# Mutating an antibody against a Brevibacterium nucleotidyl transferase domain

The target is the polymerase nucleotidyl transferase domain-containing protein from Brevibacterium: MRSEAESEMLRLVRSHASELIDSLAELGGRDISVFGSVARGEDGPDSDVDLLVDLDESVGLFRLLEMRAVAEQILGRKVDVIPRRDLKAEVLEAALLDEYRL

The starting antibody Fv, numbered sequentially along each chain: VH: QVQLQQPGAELVKPGASVKLSCKASGYTFTDYAMNWVKQRPGQGLEWIGNVFVRTLIINYNEKFKNKATLTVDTSSSTAYMQLSSLTSDDSAFYYCVRSEDDTLAYWGQGTLVTVSA VL: EIVMTQAAPSVPVTPGESVSISCRSSKSLLYLNGYTYLNWFLQRPGQSPQLLIYRVSNRFSGVPDRFSGSGSETAFTLRTSRVEAEDVGVYYCMQTLEFPFTFGSGTKLELK

The two are predicted to dock like this:
Amino acid sequence: MRSEAESEMLRLVRSHASELIDSLAELGGRDISVFGSVARGEDGPDSDVDLLVDLDESVGLFRLLEMRAVAEQILGRKVDVIPRRDLKAEVLEAALLDEYRL
Amino acid sequence: QVQLQQPGAELVKPGASVKLSCKASGYTFTDYAMNWVKQRPGQGLEWIGNVFVRTLIINYNEKFKNKATLTVDTSSSTAYMQLSSLTSDDSAFYYCVRSEDDTLAYWGQGTLVTVSA
Amino acid sequence: EIVMTQAAPSVPVTPGESVSISCRSSKSLLYLNGYTYLNWFLQRPGQSPQLLIYRVSNRFSGVPDRFSGSGSETAFTLRTSRVEAEDVGVYYCMQTLEFPFTFGSGTKLELK
């Protein structure tokens, strides 16, 4: 329905981009992108925000859970934070076609 | 030498509040999350919640979100848990536990809270 | 919330025997990175829990090699060979895949 215009959700994420970048960088997350339904303008009011990140070598699961919690606090909604290194190649390729880099 | 120092016991009255402390040493306090775990005498373990000390993000087990309040004081490397509106169901050991990468490796000795009239 | 089930509340054992303790989760503990986030703890009488095993099968520092863990996704086993008196206590499994972190109800290892 909103595929022809930037979604309200993508606009929300862009309005917080600096805060997201800075906060996740402090935790070891870099090169943040939006992907999935929000990046394609296909999100609904209940859609999660999906973020791709690159992780510093030392980042483990609990730091990733912290990144998710920080992103959710900043955006006021459910966020998945997904390291590029954790995706299967075909899933990553698909995500990269539609990604919106922050 | 990670150490988490907790008082051994607290005796409190029903309806009151108590604030439990956990003093951390031997590591950089802000680099790790601090968790709290409840254990009633002779019973199992329940995760109460944690604080990500660097970001001050708090995650509660829904069961405890109206019972426990988690805070930290970074200047003294001390984590706190306040328990409110105490009842006999709150009588238990309470452990602070430092996160480690993807598990809970370092446990305090626990504080025994006894709620009695 | 992920439910962790330890069906046996206690297991009697004779010193020198091998013993296994089972744990099941209500959903897969496998994460996208290929790791499975299941942990085992031992609580000896009068002590705090201590970490034995993380990510199914990795022994924590200082844990004797007679302890081993195995399993996949939703079904897990802690095994100790040649049980010693110091192995007496309650064994808990725990998941750290997602909040809230959850424990099994515990399995008490008792000497006969």

Every structure and binding outcome here is a prediction, with nothing measured.

Round 1. What does heavy-chain F52L do to the starting design, our first template? Result: predicted binding is greatly reduced. In the template, heavy-chain F52 in CDR-H2 rests against the target's helical residues F62, L65 and E66. Leucine is also hydrophobic but lacks the broad, flat ring, which may be needed to cover this patch. The mutant has no reliable pose.

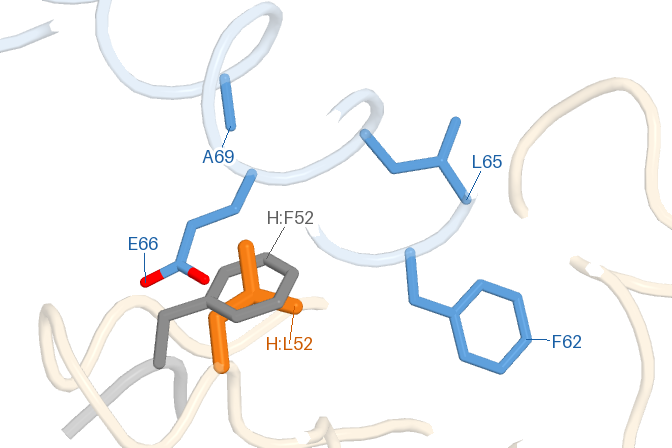
Heavy-chain F52L beside target F62, L65, E66 and A69, with the old side chain gray, the new one orange and target residues blue. These views use one predicted model apiece and draw its polar contacts as dashes; the text goes by what most predictions agree on, which may be fewer bonds.

Round 2. How does heavy-chain D102N+L104R with light-chain Y31H fare? Result: it ranks worse. In CDR-H3, D102 grazes target L61 and F62, and L104 leans on F62, while light-chain Y31 has no lasting contact. Arginine may be a poor substitute in that hydrophobic spot, but the new pose is uncertain and no mutation is isolated.

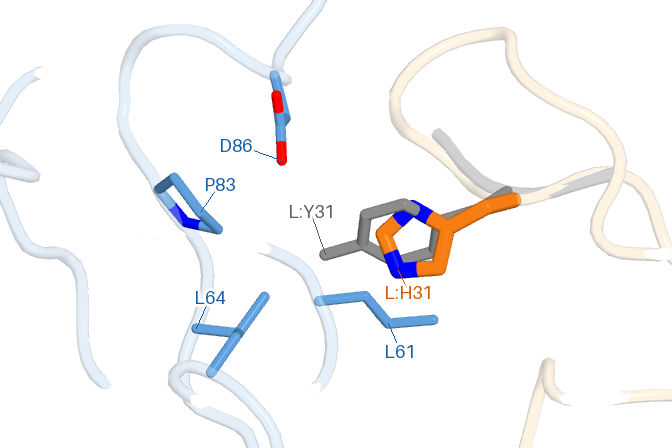
Light-chain Y31H, overlaid on the template pose, near target L61, L64, P83 and D86.

Round 3. What happens with heavy-chain F52I? Result: the modelled interface deteriorates sharply. No dependable pose replaces the ring's contacts with target F62, L65 and E66. Both isoleucine and leucine fall short, suggesting that shape matters here as well as hydrophobicity.

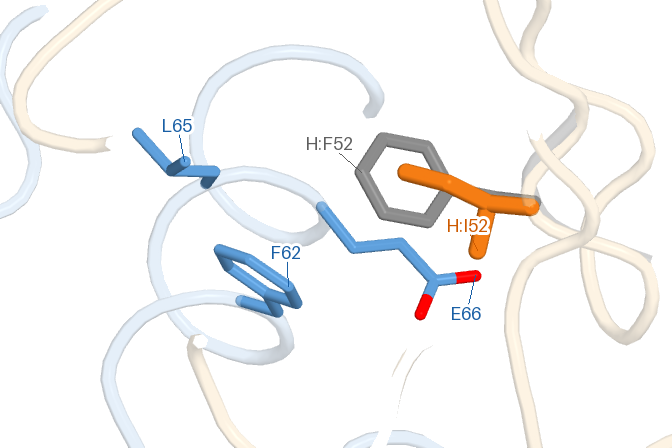
Heavy-chain F52I, overlaid on the template pose, beside target F62, L65 and E66.

Round 4. What about heavy-chain D102E with light-chain L32F+T96S? Result: the combination is expected to hurt badly. It lengthens the acid near target L61 and F62, enlarges the CDR-L1 residue touching target I82, and removes a methyl group from a CDR-L3 residue skimming L61. With no settled pose, their effects cannot be separated.

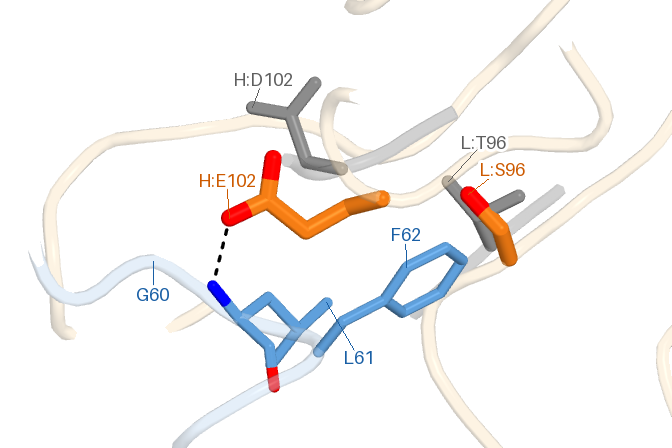
Heavy-chain D102E and light-chain T96S near target G60, L61 and F62.

Round 5. How does light-chain L32V compare? Result: it ranks far worse. The template's leucine reaches target I82, and the shorter valine branches closer to the backbone. The mutant cannot be placed with confidence, so the contacts leave the cause open.

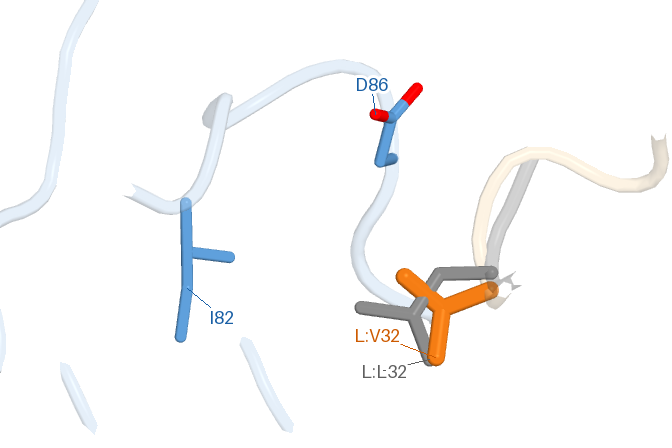
Light-chain L32V, overlaid on the template pose, near target I82 and D86.

Round 6. What comes of heavy-chain D101R with light-chain L32G+F99Y? Result: predicted binding is greatly improved, and this becomes the template. Heavy-chain D101 offered only a backbone-to-backbone hydrogen bond with target F62. R101 keeps it, adds one with L61, lies against G60 and hydrogen-bonds to the backbone of target loop residues E57 and S58. Arginine's long reach and hydrogen-bond donors plausibly suit the loop's carbonyls, despite the positive charge of target R85 nearby. Heavy-chain D102 gains a hydrogen bond to the L61 backbone, and heavy-chain R54 no longer sits close to the like-charged target R63.

On the light chain, G32 gives up target I82 and just brushes D86, so that hydrophobic contact seems dispensable in this combination. Y99 retains the contact with target L65, while F101 loses it. The arginine shows the most visible change, but no mutation is tested alone.

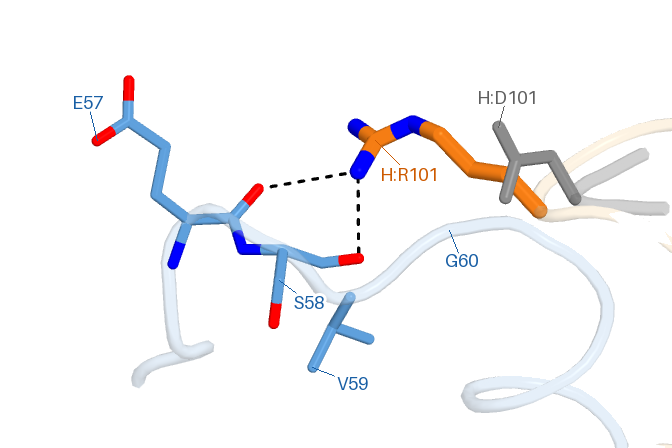
Heavy-chain D101R beside target E57, S58, V59 and G60.

Round 7. What is the effect of heavy-chain D102V? Result: the modelled interface deteriorates severely, leaving no trustworthy pose. D102 both touches target L61 and hydrogen-bonds to its backbone. Valine's side chain cannot make such a bond, a likely reason for the drop.

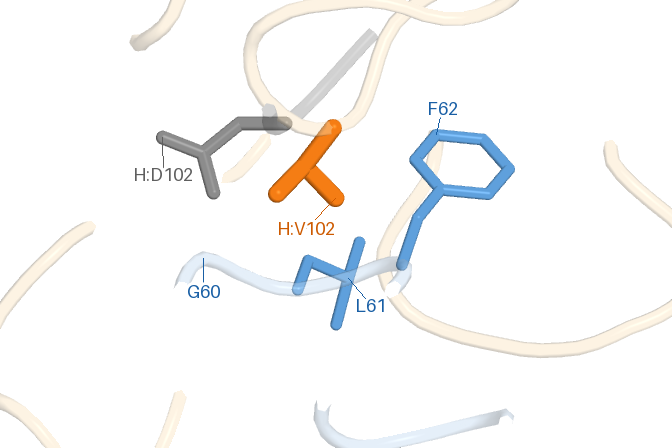
Heavy-chain D102V, overlaid on the template pose, near target G60, L61 and F62.

Round 8. And heavy-chain D102N on its own? Result: predicted binding is again much reduced. Asparagine is about the size of aspartate and can accept a hydrogen bond, yet no clear pose emerges. The negative charge may therefore matter, since a carboxylate is a particularly good partner for an exposed backbone NH, as target L61 may offer.

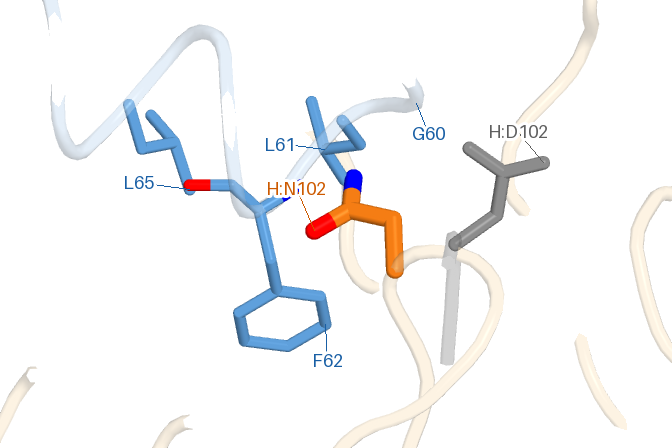
Heavy-chain D102N, overlaid on the template pose, near target G60, L61, F62 and L65.

Round 9. Where does heavy-chain R101E with light-chain N33G+T96V land? Result: it ranks far worse. Heavy-chain E101 keeps the backbone-to-backbone bonds with target L61 and F62 but loses E57, S58 and G60, and heavy-chain R54 is back near target R63. On the light chain, G33 barely reaches target D86, which N33 rested against, while V96 settles on L61 and F101 regains L65. Glutamate cannot donate hydrogen bonds to carbonyls, so the lost loop contacts are a plausible cause, though the other mutations may contribute.

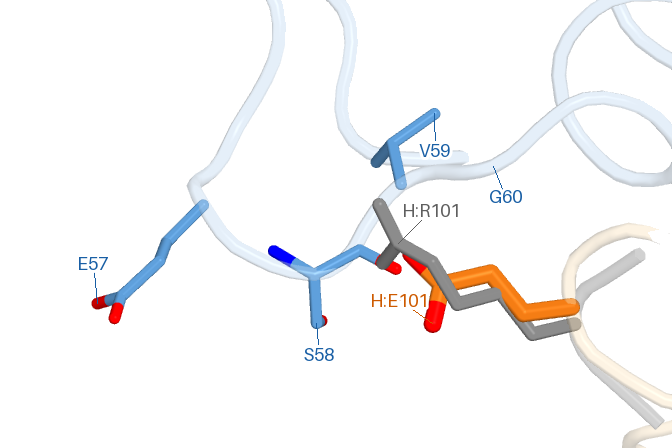
Heavy-chain R101E beside target E57, S58, V59 and G60.

Round 10. What does heavy-chain D102H bring? Result: it is expected to hurt substantially, and its pose is unresolved. Histidine can form hydrogen bonds but is bulkier than aspartate and lacks its negative charge. Like valine and asparagine, it seems unable to stand in for a compact acid at the target's L61 backbone.

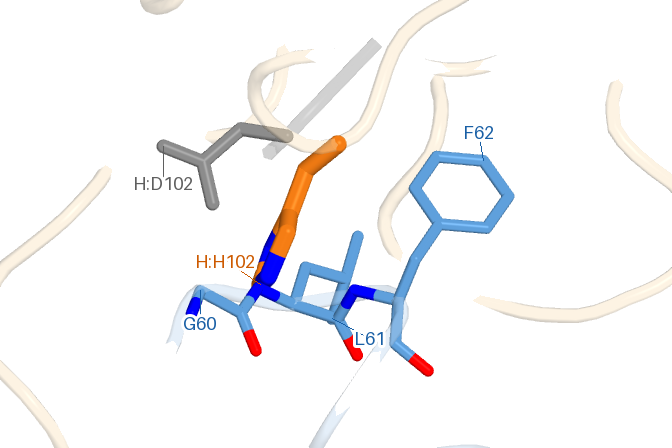
Heavy-chain D102H, overlaid on the template pose, near target G60, L61 and F62.

Round 11. How does light-chain F101L perform? Result: predicted binding is essentially unchanged, and the template stays. Leucine in CDR-L3 contacts target F62, as phenylalanine does. Light-chain T96 now meets F62 too, while heavy-chain F52 loses target L65. Unlike heavy-chain 52, this position appears to manage without a ring.

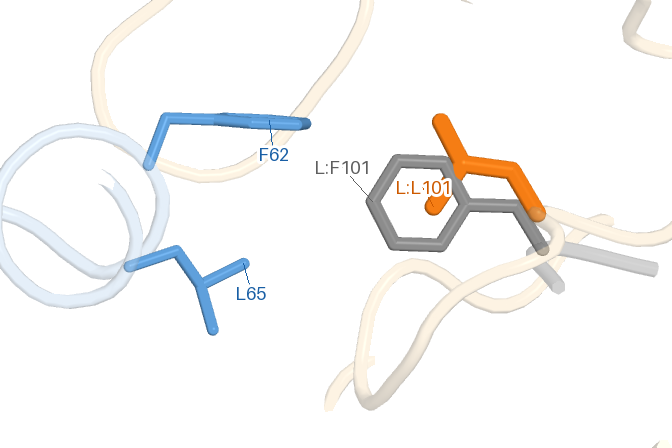
Light-chain F101L beside target F62 and L65.

Round 12. What follows from heavy-chain D102F with light-chain G32L+Y99T? Result: the design ranks much worse and has no convincing pose. Phenylalanine removes the acid at target L61, leucine restores bulk near D86, and threonine removes the ring against L65. The single mutations at heavy-chain 102 make D102F a suspect, without clearing the others.

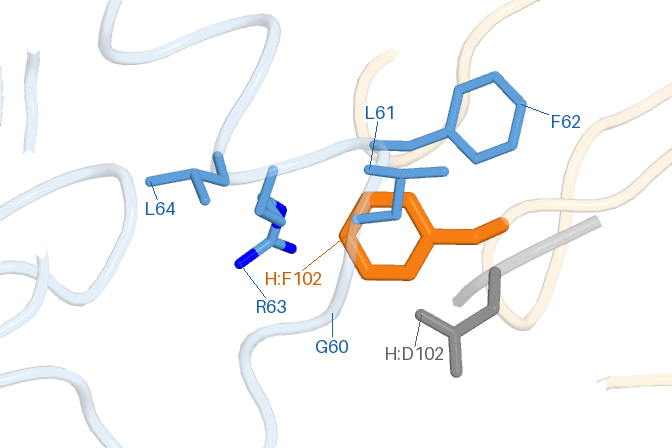
Heavy-chain D102F, overlaid on the template pose, near target G60, L61, F62, R63 and L64.

Round 13. How about heavy-chain D31W+N35G+D102G? Result: predicted binding is heavily reduced. In CDR-H1, D31 and N35 only lightly touch target R63 and F62, respectively. Glycine at 102 removes the side chain that meets target L61, which could be enough, but the pose is too uncertain to apportion blame.

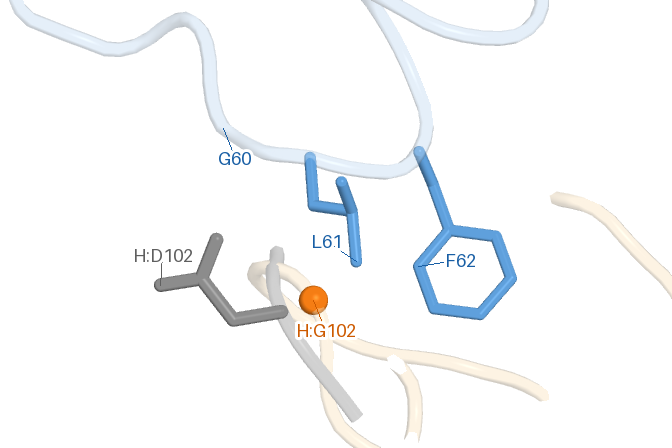
Heavy-chain D102G, overlaid on the template pose, near target G60, L61 and F62.

Round 14. What does heavy-chain V53P change? Result: it ranks better and becomes the template. Neither valine nor proline makes sustained contact with the target, and the neighbouring heavy-chain F52 loses target L65, so contacts do not explain the gain. Proline restricts the backbone and might hold CDR-H2 in a useful shape.

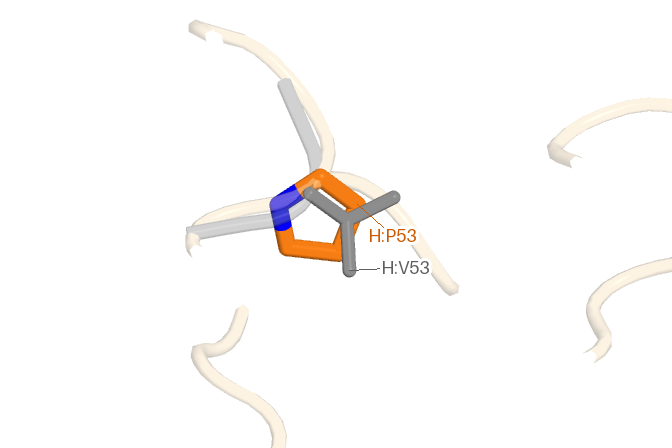
Heavy-chain V53P, with no target residue close enough to draw.

Round 15. What is the outcome of heavy-chain R54K+I57V+T103I? Result: the modelled interface deteriorates markedly. R54 and T103 have only glancing contacts with target E66 and F62, respectively, whereas I57 in CDR-H2 sits against A69, V70 and Q73. Valine might cover that helical surface less well, although no mutation is isolated and the pose is unreliable.

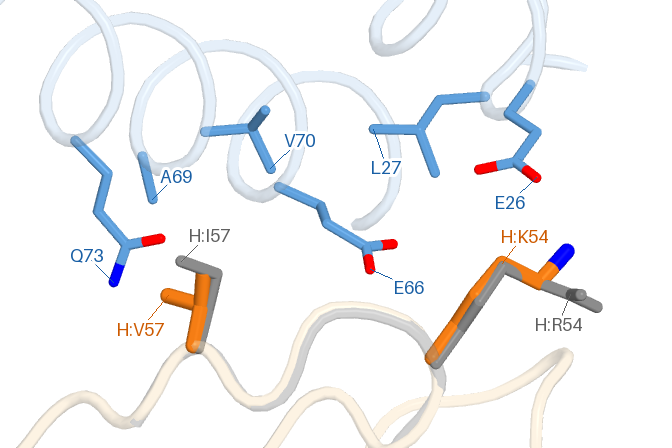
Heavy-chain I57V+R54K, overlaid on the template pose, near target E26, L27, E66, A69, V70 and Q73.

Round 16. What about heavy-chain L104F? Result: it is expected to hurt considerably. Phenylalanine still touches target F62, and light-chain T96 gains a contact there, but heavy-chain D102 stops nestling against target L61. The larger ring may crowd the site and disturb that sensitive part of CDR-H3.

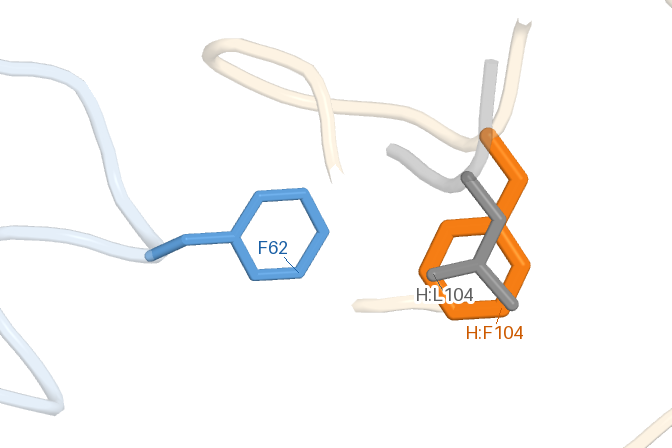
Heavy-chain L104F beside target F62.

Round 17. How does heavy-chain I57Q with light-chain G32N+Y99M turn out? Result: it ranks far worse, without a well-defined pose. Glutamine puts a polar group by target A69 and V70, asparagine adds a side chain near D86, and methionine replaces the ring against L65. Weaker hydrophobic packing is possible, but the individual effects are unknown.

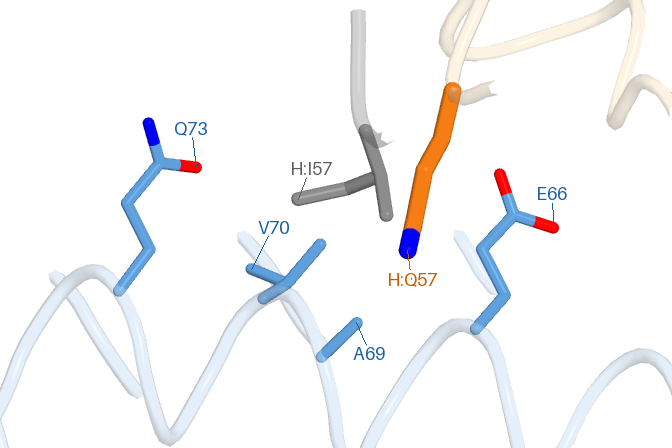
Heavy-chain I57Q beside target E66, A69, V70 and Q73.

Round 18. What happens with heavy-chain A33W+R101Y+D102W? Result: predicted binding is drastically reduced, and no credible pose remains. Large rings replace an alanine bordering target F62, the arginine bonded to the E57–V59 backbone, and the aspartate at L61. Crowding and lost hydrogen bonds could both contribute.

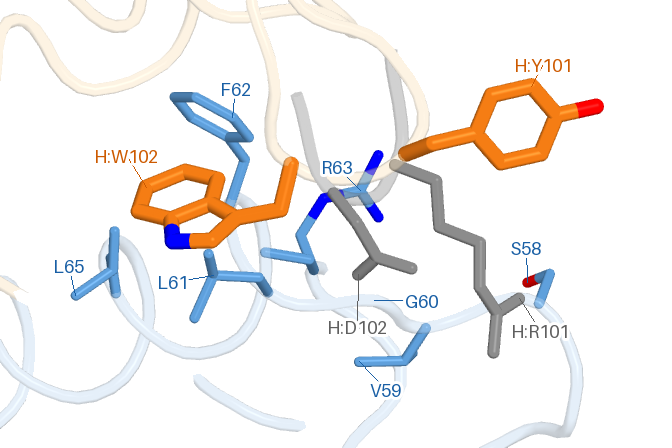
Heavy-chain R101Y+D102W, overlaid on the template pose, near target S58 through R63 and L65.

The best design is the template from round 14, carrying heavy-chain V53P+D101R and light-chain L32G+F99Y. It ranks far better than the start, with a confidently predicted interface.

Its sequence: VH: QVQLQQPGAELVKPGASVKLSCKASGYTFTDYAMNWVKQRPGQGLEWIGNVFPRTLIINYNEKFKNKATLTVDTSSSTAYMQLSSLTSDDSAFYYCVRSERDTLAYWGQGTLVTVSA VL: EIVMTQAAPSVPVTPGESVSISCRSSKSLLYGNGYTYLNWFLQRPGQSPQLLIYRVSNRFSGVPDRFSGSGSETAFTLRTSRVEAEDVGVYYCMQTLEYPFTFGSGTKLELK

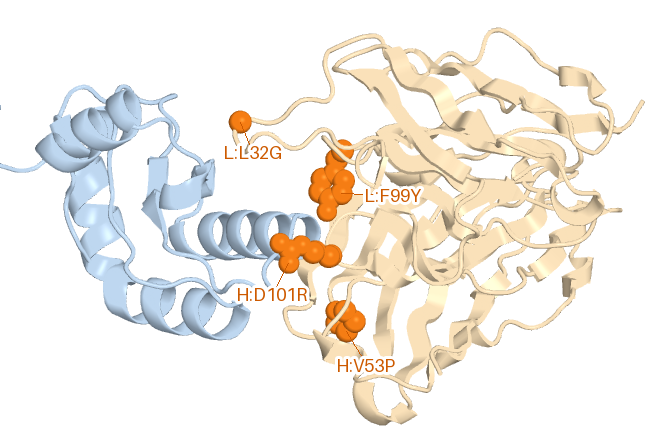
The final complex, with the target pale blue, the binder pale orange and side chains that differ from the start as orange spheres.

So what does this target want? Along its E57–F62 backbone, the predictions favor hydrogen-bond partners in the heavy chain: a long donor, R101, and a compact acid, D102. The aspartate has the firmer evidence, since arginine is only tested alongside other mutations.

Around target F62, they favor closely fitted hydrophobic groups: an aromatic ring at heavy-chain 52, leucine at heavy-chain 104, and phenylalanine or leucine at light-chain 101. Behind the interface, they favor proline at heavy-chain 53.

Other modelled contacts are worth keeping, though none is tested alone. Heavy-chain T55 hydrogen-bonds to target E66, the D31 backbone bonds to R63, and I57 covers A69, V70 and Q73. Light-chain Y37, Y99 and N33 meet target L61, L65 and D86, respectively.

The predictions argue against replacing heavy-chain D102, even with asparagine, exchanging heavy-chain F52 for leucine or isoleucine, enlarging heavy-chain L104 to phenylalanine, or putting valine at light-chain 32.